# Side-chain replacements in a nanobody against bacterial HPr

The target is a bacterial phosphocarrier protein of the HPr family: MVRFEFLIKDPAGLLPEAAGKLVKEAIHCTSKVRIRKGEKSGDAKLIFHVLSLSAKAGDTLELLVEGEKEQEEAARLKEFAEANM

The starting binder is a nanobody (VHH) of 126 residues: EVQLVESGGGLVQPGGSLRLSCAASGRTSSIVGMAWFRQAPGQEREFVAGIVESVNFILYADSVRGRFTNSRDNSKNTLYLQMNSLRAEDTAVYYCAATTRRSGMNLMSESSYDYWGQGTLVTVSS

Computed backbone of the complex, before any changes:
Amino acid sequence: MVRFEFLIKDPAGLLPEAAGKLVKEAIHCTSKVRIRKGEKSGDAKLIFHVLSLSAKAGDTLELLVEGEKEQEEAARLKEFAEANM
Amino acid sequence: EVQLVESGGGLVQPGGSLRLSCAASGRTSSIVGMAWFRQAPGQEREFVAGIVESVNFILYADSVRGRFTNSRDNSKNTLYLQMNSLRAEDTAVYYCAATTRRSGMNLMSESSYDYWGQGTLVTVSS
């Protein structure tokens, strides 16, 4: 299992458009991908799970990637999140 | 209950275009997601395109991205699939599907959808 954190930099927070981009990247992973904000967690491949976190500017989110290709898929997701969130 | 009726299938030449319609009726206000799937002879049914309009989330299979456009007319409760640059590989029965469940919804998974139309045949052949 690979885990990493990223900061929500967008002043509007994690709006549906940004959440949708993240979900699309997670869907292309063969690994299980979970997303967490504090005590709240969900499946990063499910759009309503990601939106229910209600992430705002300045919040730190954690991604947890577990599968056969977890190393390369986590690296890809981390690069995507840092560039787009 | 939700009923779905597909229309617009037919015979078209490679490179041509076709527009499919899926008319929803019944308890349509309960629909949270809709999708198109297709099944070629001897093959498993595969995801084509899906939409969760309330949050403007639209997803396409890689094989159709850039050629197919999924859209919805809320005033008519109708889902459209505009298919451009058609290829022989696009020949299939196309199914419209809908779900009323938010929990666990994966747009690409058949198991997410409880309501299905009867299908409309698209044949791409010269």
């Amino acid at each position: 299992m690979v885990r990493f954190e990223f900061l929500i930099k967008d002043p509007a927070g994690l709006l549906p458009e940004a959440a949708g981009k993240l979900v699309k990247e997670a869907i292309h992973c063969t690994s299980k991908v979970r997303i967490r904000k504090g005590e709240k967690s969900g499946d990063a491949k499910l759009i309503f799970h990601v939106l229910s976190l209600s992430a705002k500017a300045g919040d730190t989110l954690e991604l947890l990637v577990e599968g056969e290709k977890e190393q390369e898929e986590a690296a890809r997701l981390k690069e995507f999140a840092e560039a787009n969130m | 209950e939700v009923q779905l009726v597909e229309s617009g299938g037919g015979l078209v030449q490679p490179g041509g275009s076709l527009r499919l319609s899926c008319a929803a009726s019944g308890r349509t206000s309960s629909i949270v997601g809709m999708a198109w799937f297709r099944q070629a002879p001897g093959q498993e049914r595969e995801f084509v395109a899906g939409i969760v309009e309330s949050v403007n989330f639209i997803l396409y299979a890689d094989s159709v991205r850039g050629r197919f456009t999924n859209s919805r007319d809320n005033s008519k409760n109708t889902l459209y699939l505009q298919m451009n640059s058609l290829r022989a590989e696009d020949t299939a029965v196309y199914y419209c599907a809908a779900t009323t469940r938010r929990s666990g919804m994966n747009l690409m998974s058949e198991s997410s959808y409880d309501y299905w139309g009867q299908g409309t045949l698209v044949t791409v052949s010269s």

The site is largely helical. It takes in target P16, G20, V23, K24, I27 and H28 along one stretch and I47, F48, H49 and L51 along another, with K45 and L46 in an adjoining loop. The nanobody meets it mainly through two binding loops, CDR2 and CDR3. Numbering runs sequentially along each chain and follows no antibody scheme.

All structures and all effects of sequence changes described here are computed, not measured. Each mutant is built on the incumbent, the best design up to that point, and is compared with it.

## The rim of the site

With G104V in CDR3, predicted affinity falls. Binder G104 only grazes target L46 and H49, and the valine mutant has no reliable pose from which to read new contacts. Valine branches right next to the backbone, so it may crowd this spot or restrict the shape of the loop. The starting design remains the incumbent.

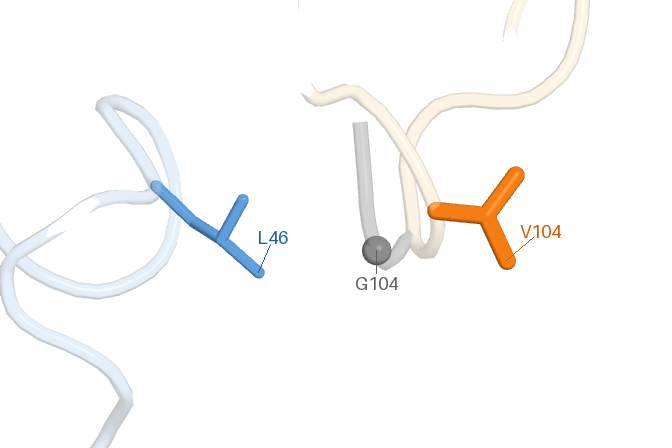
G104V beside target L46, with the old side chain in gray, the new one in orange and target residues in blue. Each close-up shows one of several predicted models, with close polar atoms joined by dashes; the description keeps to bonds found in a majority of the models.

The CDR2 replacement L59E is predicted to impair binding. Binder L59 lies at the fringe of target K24 and I27, and the mutant cannot be placed with confidence. Glutamate could in principle pair with the lysine, but it also brings a charge up to the isoleucine, where a hydrocarbon side chain is probably more suitable. Leucine stays.

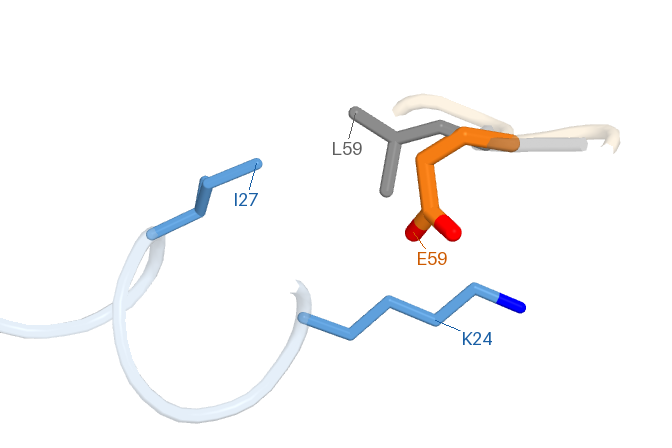
L59E laid onto the earlier design's pose, with target K24 and I27.

One position back, I58E leaves predicted affinity about the same. Binder I58 hydrogen-bonds to target K24 through its backbone, whereas E58 makes only marginal contact with that lysine. The added negative charge yields no salt bridge, and the loss of the hydrogen bond carries no evident cost. The replacement is not kept.

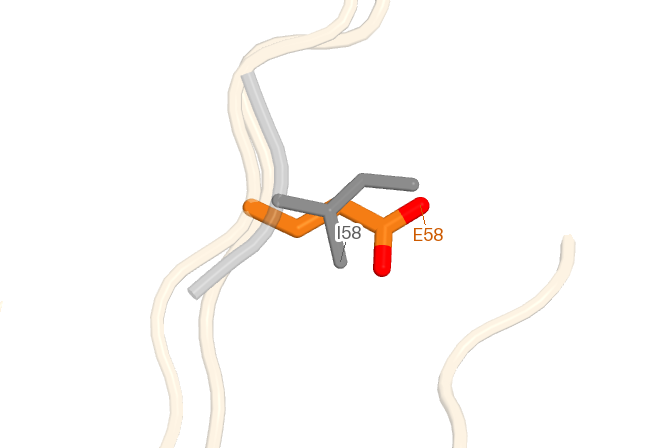
I58E, with no target residue near enough to be drawn.

## Around target F48

The modelled interface deteriorates with R102P. In the incumbent, this CDR3 arginine rests against target F48, a contact that suits its long aliphatic stem and flat guanidinium group. The proline mutant has no dependable pose. Proline both shortens the side chain and constrains the backbone, and either change could be responsible, so R102 is retained.

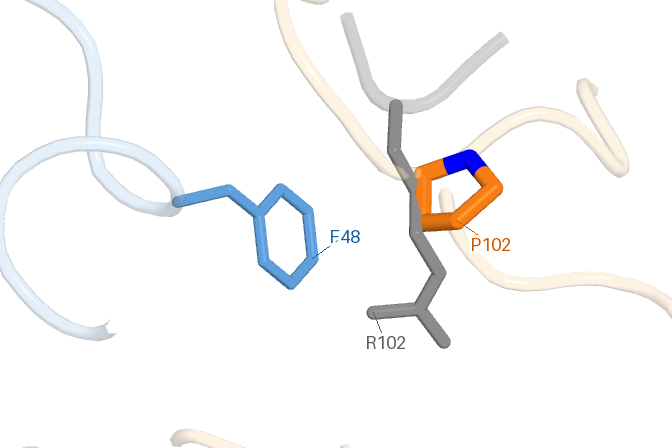
R102P and target F48.

Predicted affinity also decreases with S54G in CDR2. Binder S54 just brushes target F48, yet without it the complex is no longer confidently modelled. So light a contact hardly explains the result. Glycine may loosen the loop that presents binder V52, V55 and F57 to the target. The incumbent is unchanged.

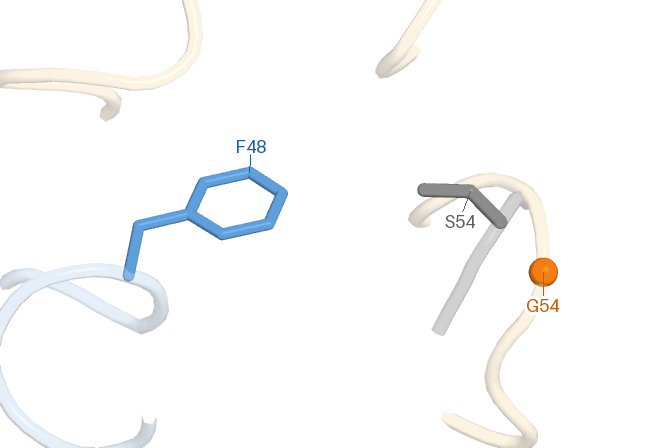
S54G next to target F48.

## The patch between the target helices

F57D is predicted to weaken binding. The ring of binder F57 sits against target G20, V23, K24 and I47, where glycine's lack of a side chain leaves room and the other residues supply hydrocarbon surface. The aspartate mutant has no trustworthy pose. A short, charged side chain probably cannot cover this patch, even with a lysine nearby, and phenylalanine stays.

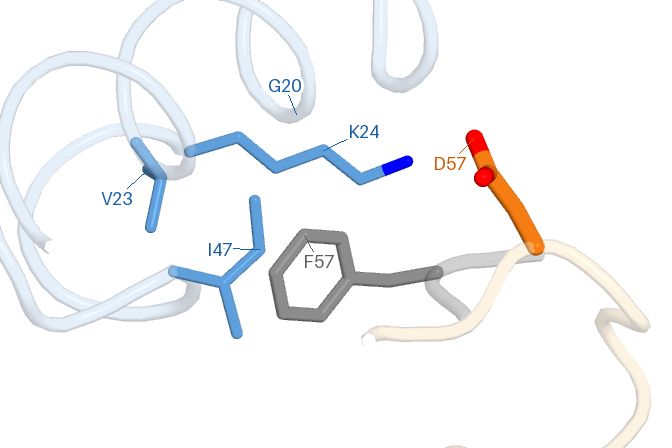
F57D laid onto the earlier design's pose, with target G20, V23, K24 and I47.

## CDR3 along target L46 and F48

G104A makes no appreciable difference to the modelled interface. The glycine's faint contacts with target L46 and H49 give way to an alanine with no consistent target contact. Position 104 therefore tolerates a side chain, which suggests that the trouble with valine lies in its shape or bulk. Alanine is not adopted.

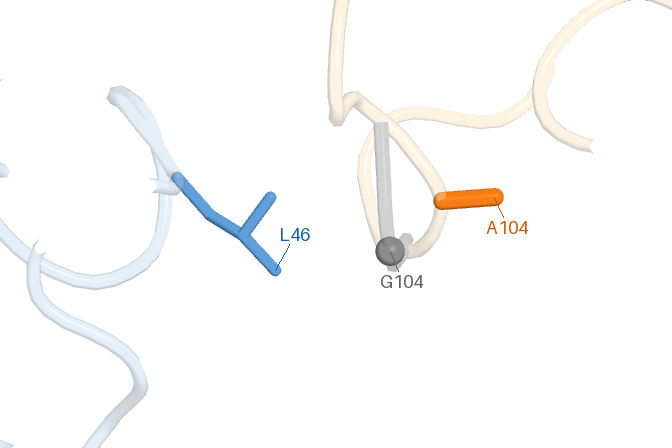
G104A near target L46.

With M105L, predicted affinity rises. Both the old methionine and the new leucine lie against target F48, so the partner is unchanged. Leucine is similarly hydrophobic but more compact and less flexible, and it may fit the aromatic ring more snugly. This mutant becomes the incumbent.

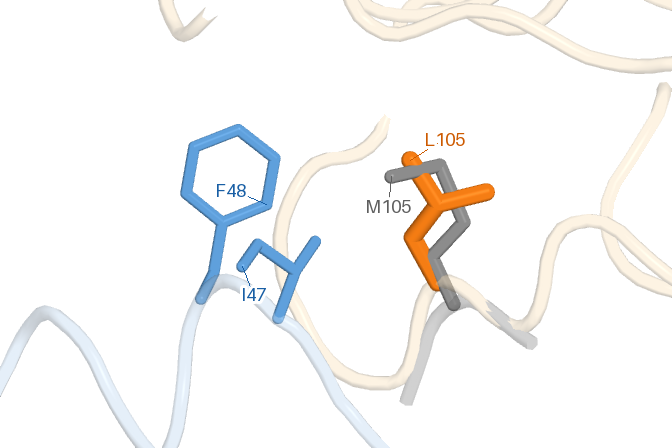
M105L with target I47 and F48.

Further along CDR3, S109D leaves predicted binding essentially level. Neither serine nor aspartate holds a steady contact with the target, so the new charge has no apparent partner there. The incumbent keeps S109.

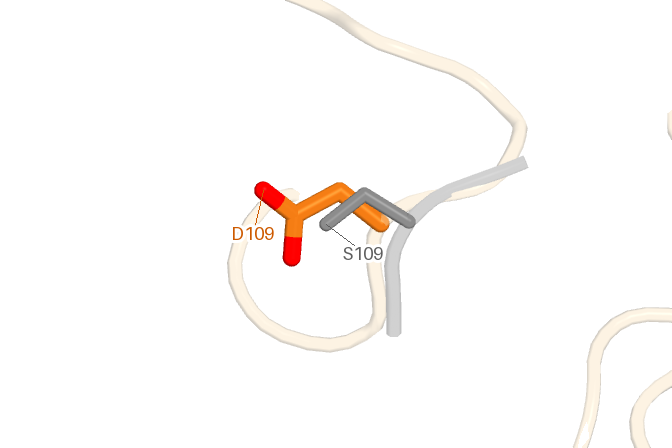
S109D, with no target residue within drawing range.

The modelled interface improves with N106D. Binder N106, which lies against target L46 in the starting design, only skims it in the incumbent, and D106 makes close contact again. The two side chains are nearly the same shape, and a carboxylate has no special attraction to leucine. The charge may help position the loop or complement nearby target K45, although no salt bridge is seen. D106 joins L105 in the incumbent.

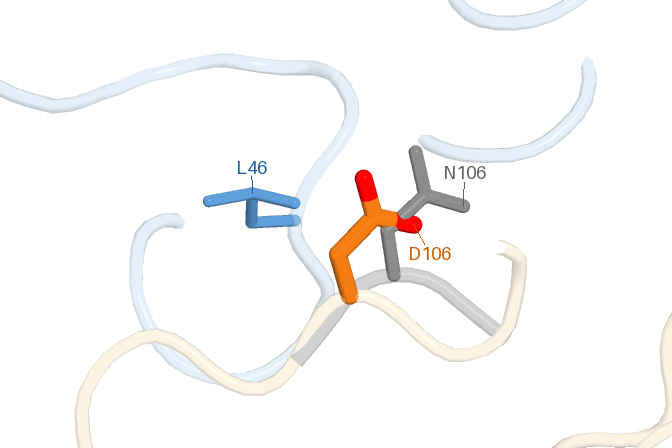
N106D against target L46.

## The hydrophobic contacts at target V23, F48 and I27

F57Y lowers predicted affinity. Tyrosine keeps the phenylalanine's contacts with target G20, K24 and I47 but loses the one with V23. Its hydroxyl may be awkward to bury and may shift the ring away from the valine. Together with the aspartate result, this suggests that the patch prefers a fully nonpolar side chain, and F57 is retained.

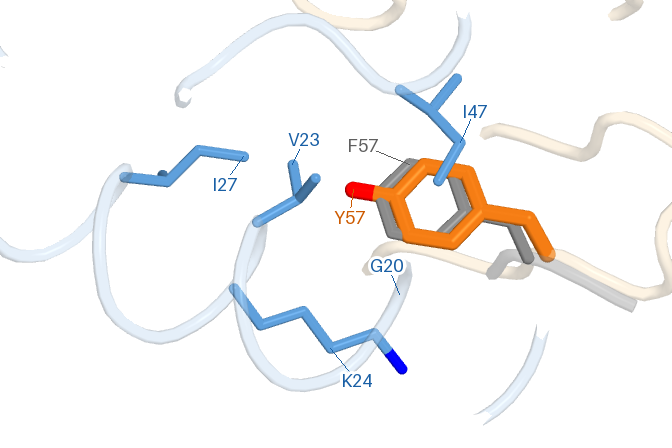
F57Y with target G20, V23, K24, I27 and I47.

For V52T+M108L, in CDR2 and CDR3 respectively, predicted affinity falls sharply. Binder T52 still meets target F48, but it puts a hydroxyl where valine has a methyl group. Binder M108 lies against target I27, which the shorter L108 scarcely reaches. The packing around target F48 also shifts, as binder V55 gains a contact and V32 loses the one it has in the incumbent. Added polarity at 52 and reduced reach at 108 are both plausible causes, and this mutant cannot separate them. Both replacements are dropped.

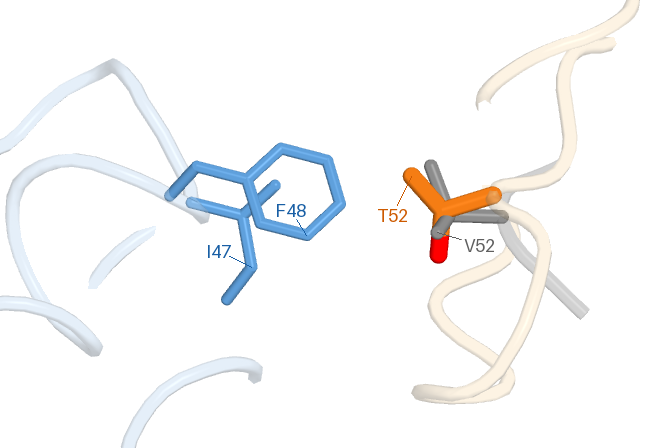
The V52T replacement of the double mutant, with target I47 and F48.

M108R is predicted to improve binding. Arginine preserves the methionine's contact with target I27, plausibly using its long aliphatic stem while the charged tip stays in water. Reach may matter more here than overall hydrophobicity, which would also fit the fading contact of L108. No new polar bond to the target accounts for the gain. R108 is carried forward with L105 and D106.

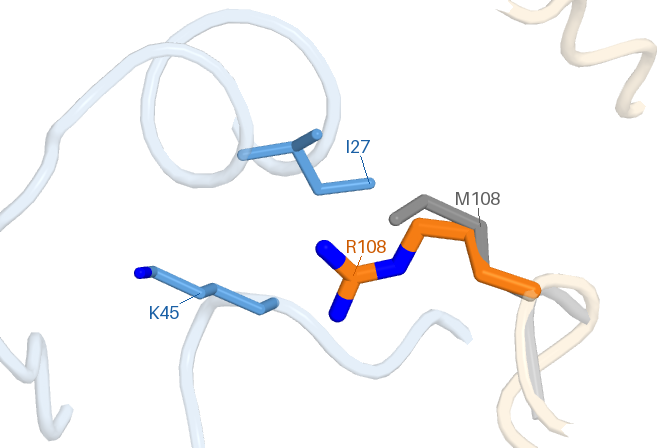
M108R with target I27 and K45.

## CDR1 and the first half of CDR3

Predicted affinity holds steady with G33A in CDR1. Neither glycine nor alanine maintains contact with the target, although the neighbouring binder residue, V32, can reach target F48. The extra methyl group appears to be tolerated without contributing, and it is not kept.

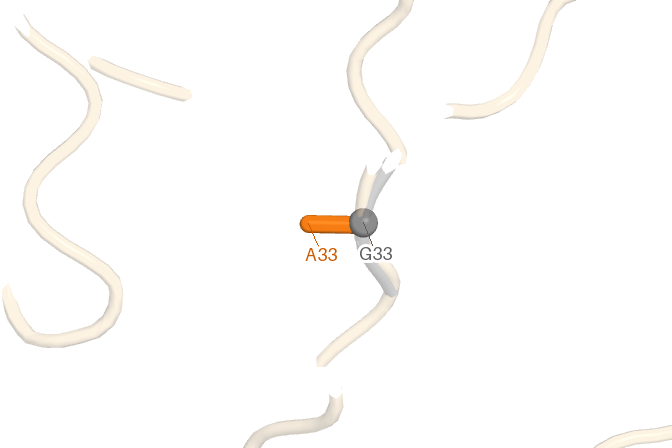
G33A, with no target residue close enough to appear.

S103K has little effect on the modelled interface. Binder position 103 makes no lasting target contact as either serine or lysine, despite being next to R102. The long, charged side chain probably finds room in solvent. The incumbent stands.

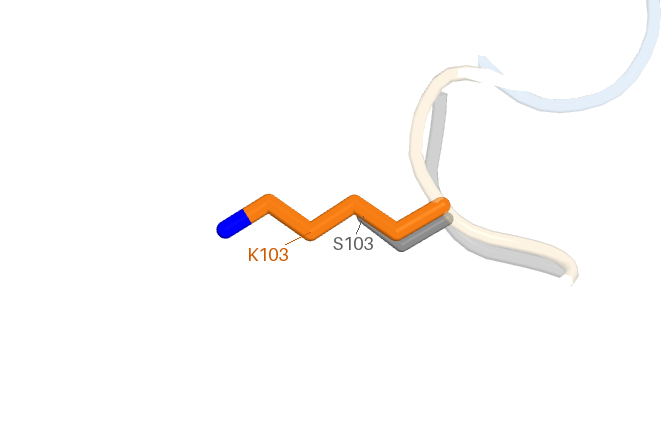
S103K, with no target residue near enough to be shown.

With T100L+G104D, both in CDR3, predicted affinity increases. Binder position 100 has no steady target contact before or after. At 104, the glycine's slight touch on target L46 and H49 becomes a hydrogen bond from aspartate to H49. A carboxylate is a good partner for histidine, and aspartate lacks valine's branch next to the backbone, which fits the earlier results at this position. The new bond is an attractive explanation, but L100 could also help by shaping the loop, and neither replacement is tested alone. Both enter the incumbent.

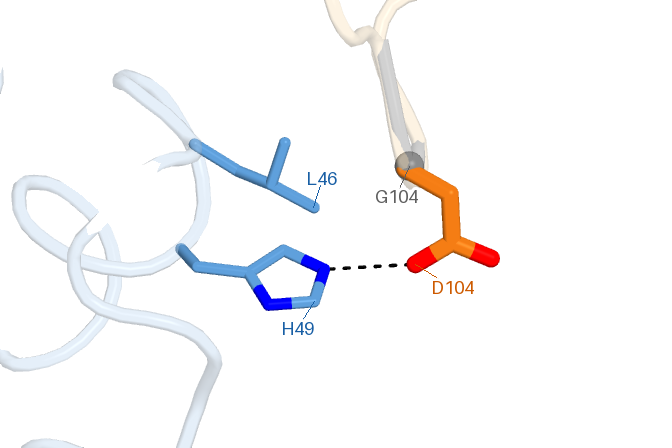
The G104D replacement of the double mutant, with target L46 and H49.

## The assembled interface

The best design overall is T100L+G104D+M105L+N106D+M108R, with the sequence: EVQLVESGGGLVQPGGSLRLSCAASGRTSSIVGMAWFRQAPGQEREFVAGIVESVNFILYADSVRGRFTNSRDNSKNTLYLQMNSLRAEDTAVYYCAATLRRSDLDLRSESSYDYWGQGTLVTVSS

Its predicted affinity is far higher than that of the starting design, and its interface is modelled with confidence. Every retained replacement is in CDR3, but unchanged binder residues also contribute. V32 lies against target F48, L59 now rests on target I27, and framework D62 hydrogen-bonds to target H28.

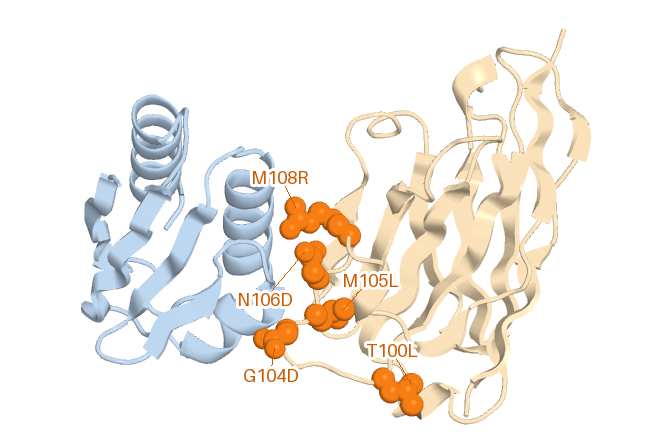
The whole final complex, with the target in pale blue, the binder in pale orange and the side chains that differ from the start as orange spheres.

## What this target wants from a binder

The predictions favor a hydrophobic core with two centres. Target F48 is surrounded by binder V32, V52, R102 and L105, with leucine preferred to methionine at 105. The patch of target G20, V23, K24 and I47 favors the plain aromatic ring of binder F57. Beside these, binder V55 covers target P16 and L51, while target I27 takes a nonpolar residue at 59 and a long side chain at 108, where arginine does best among those tried.

At the edges, the predictions favor aspartate at binder 106, against target L46. The best model also has hydrogen bonds from binder D104 to target H49, from D62 to H28 and from the backbone of I58 to K24, though the benefit of D104 is seen only together with L100.

The predictions argue against aspartate or tyrosine at binder 57, glutamate at 59, glycine at 54, proline at 102, valine at 104 and, most strongly in size, the pair V52T+M108L. The single replacements tried at 33, 103 and 109, none of which steadily touches the target, offer no predicted gain.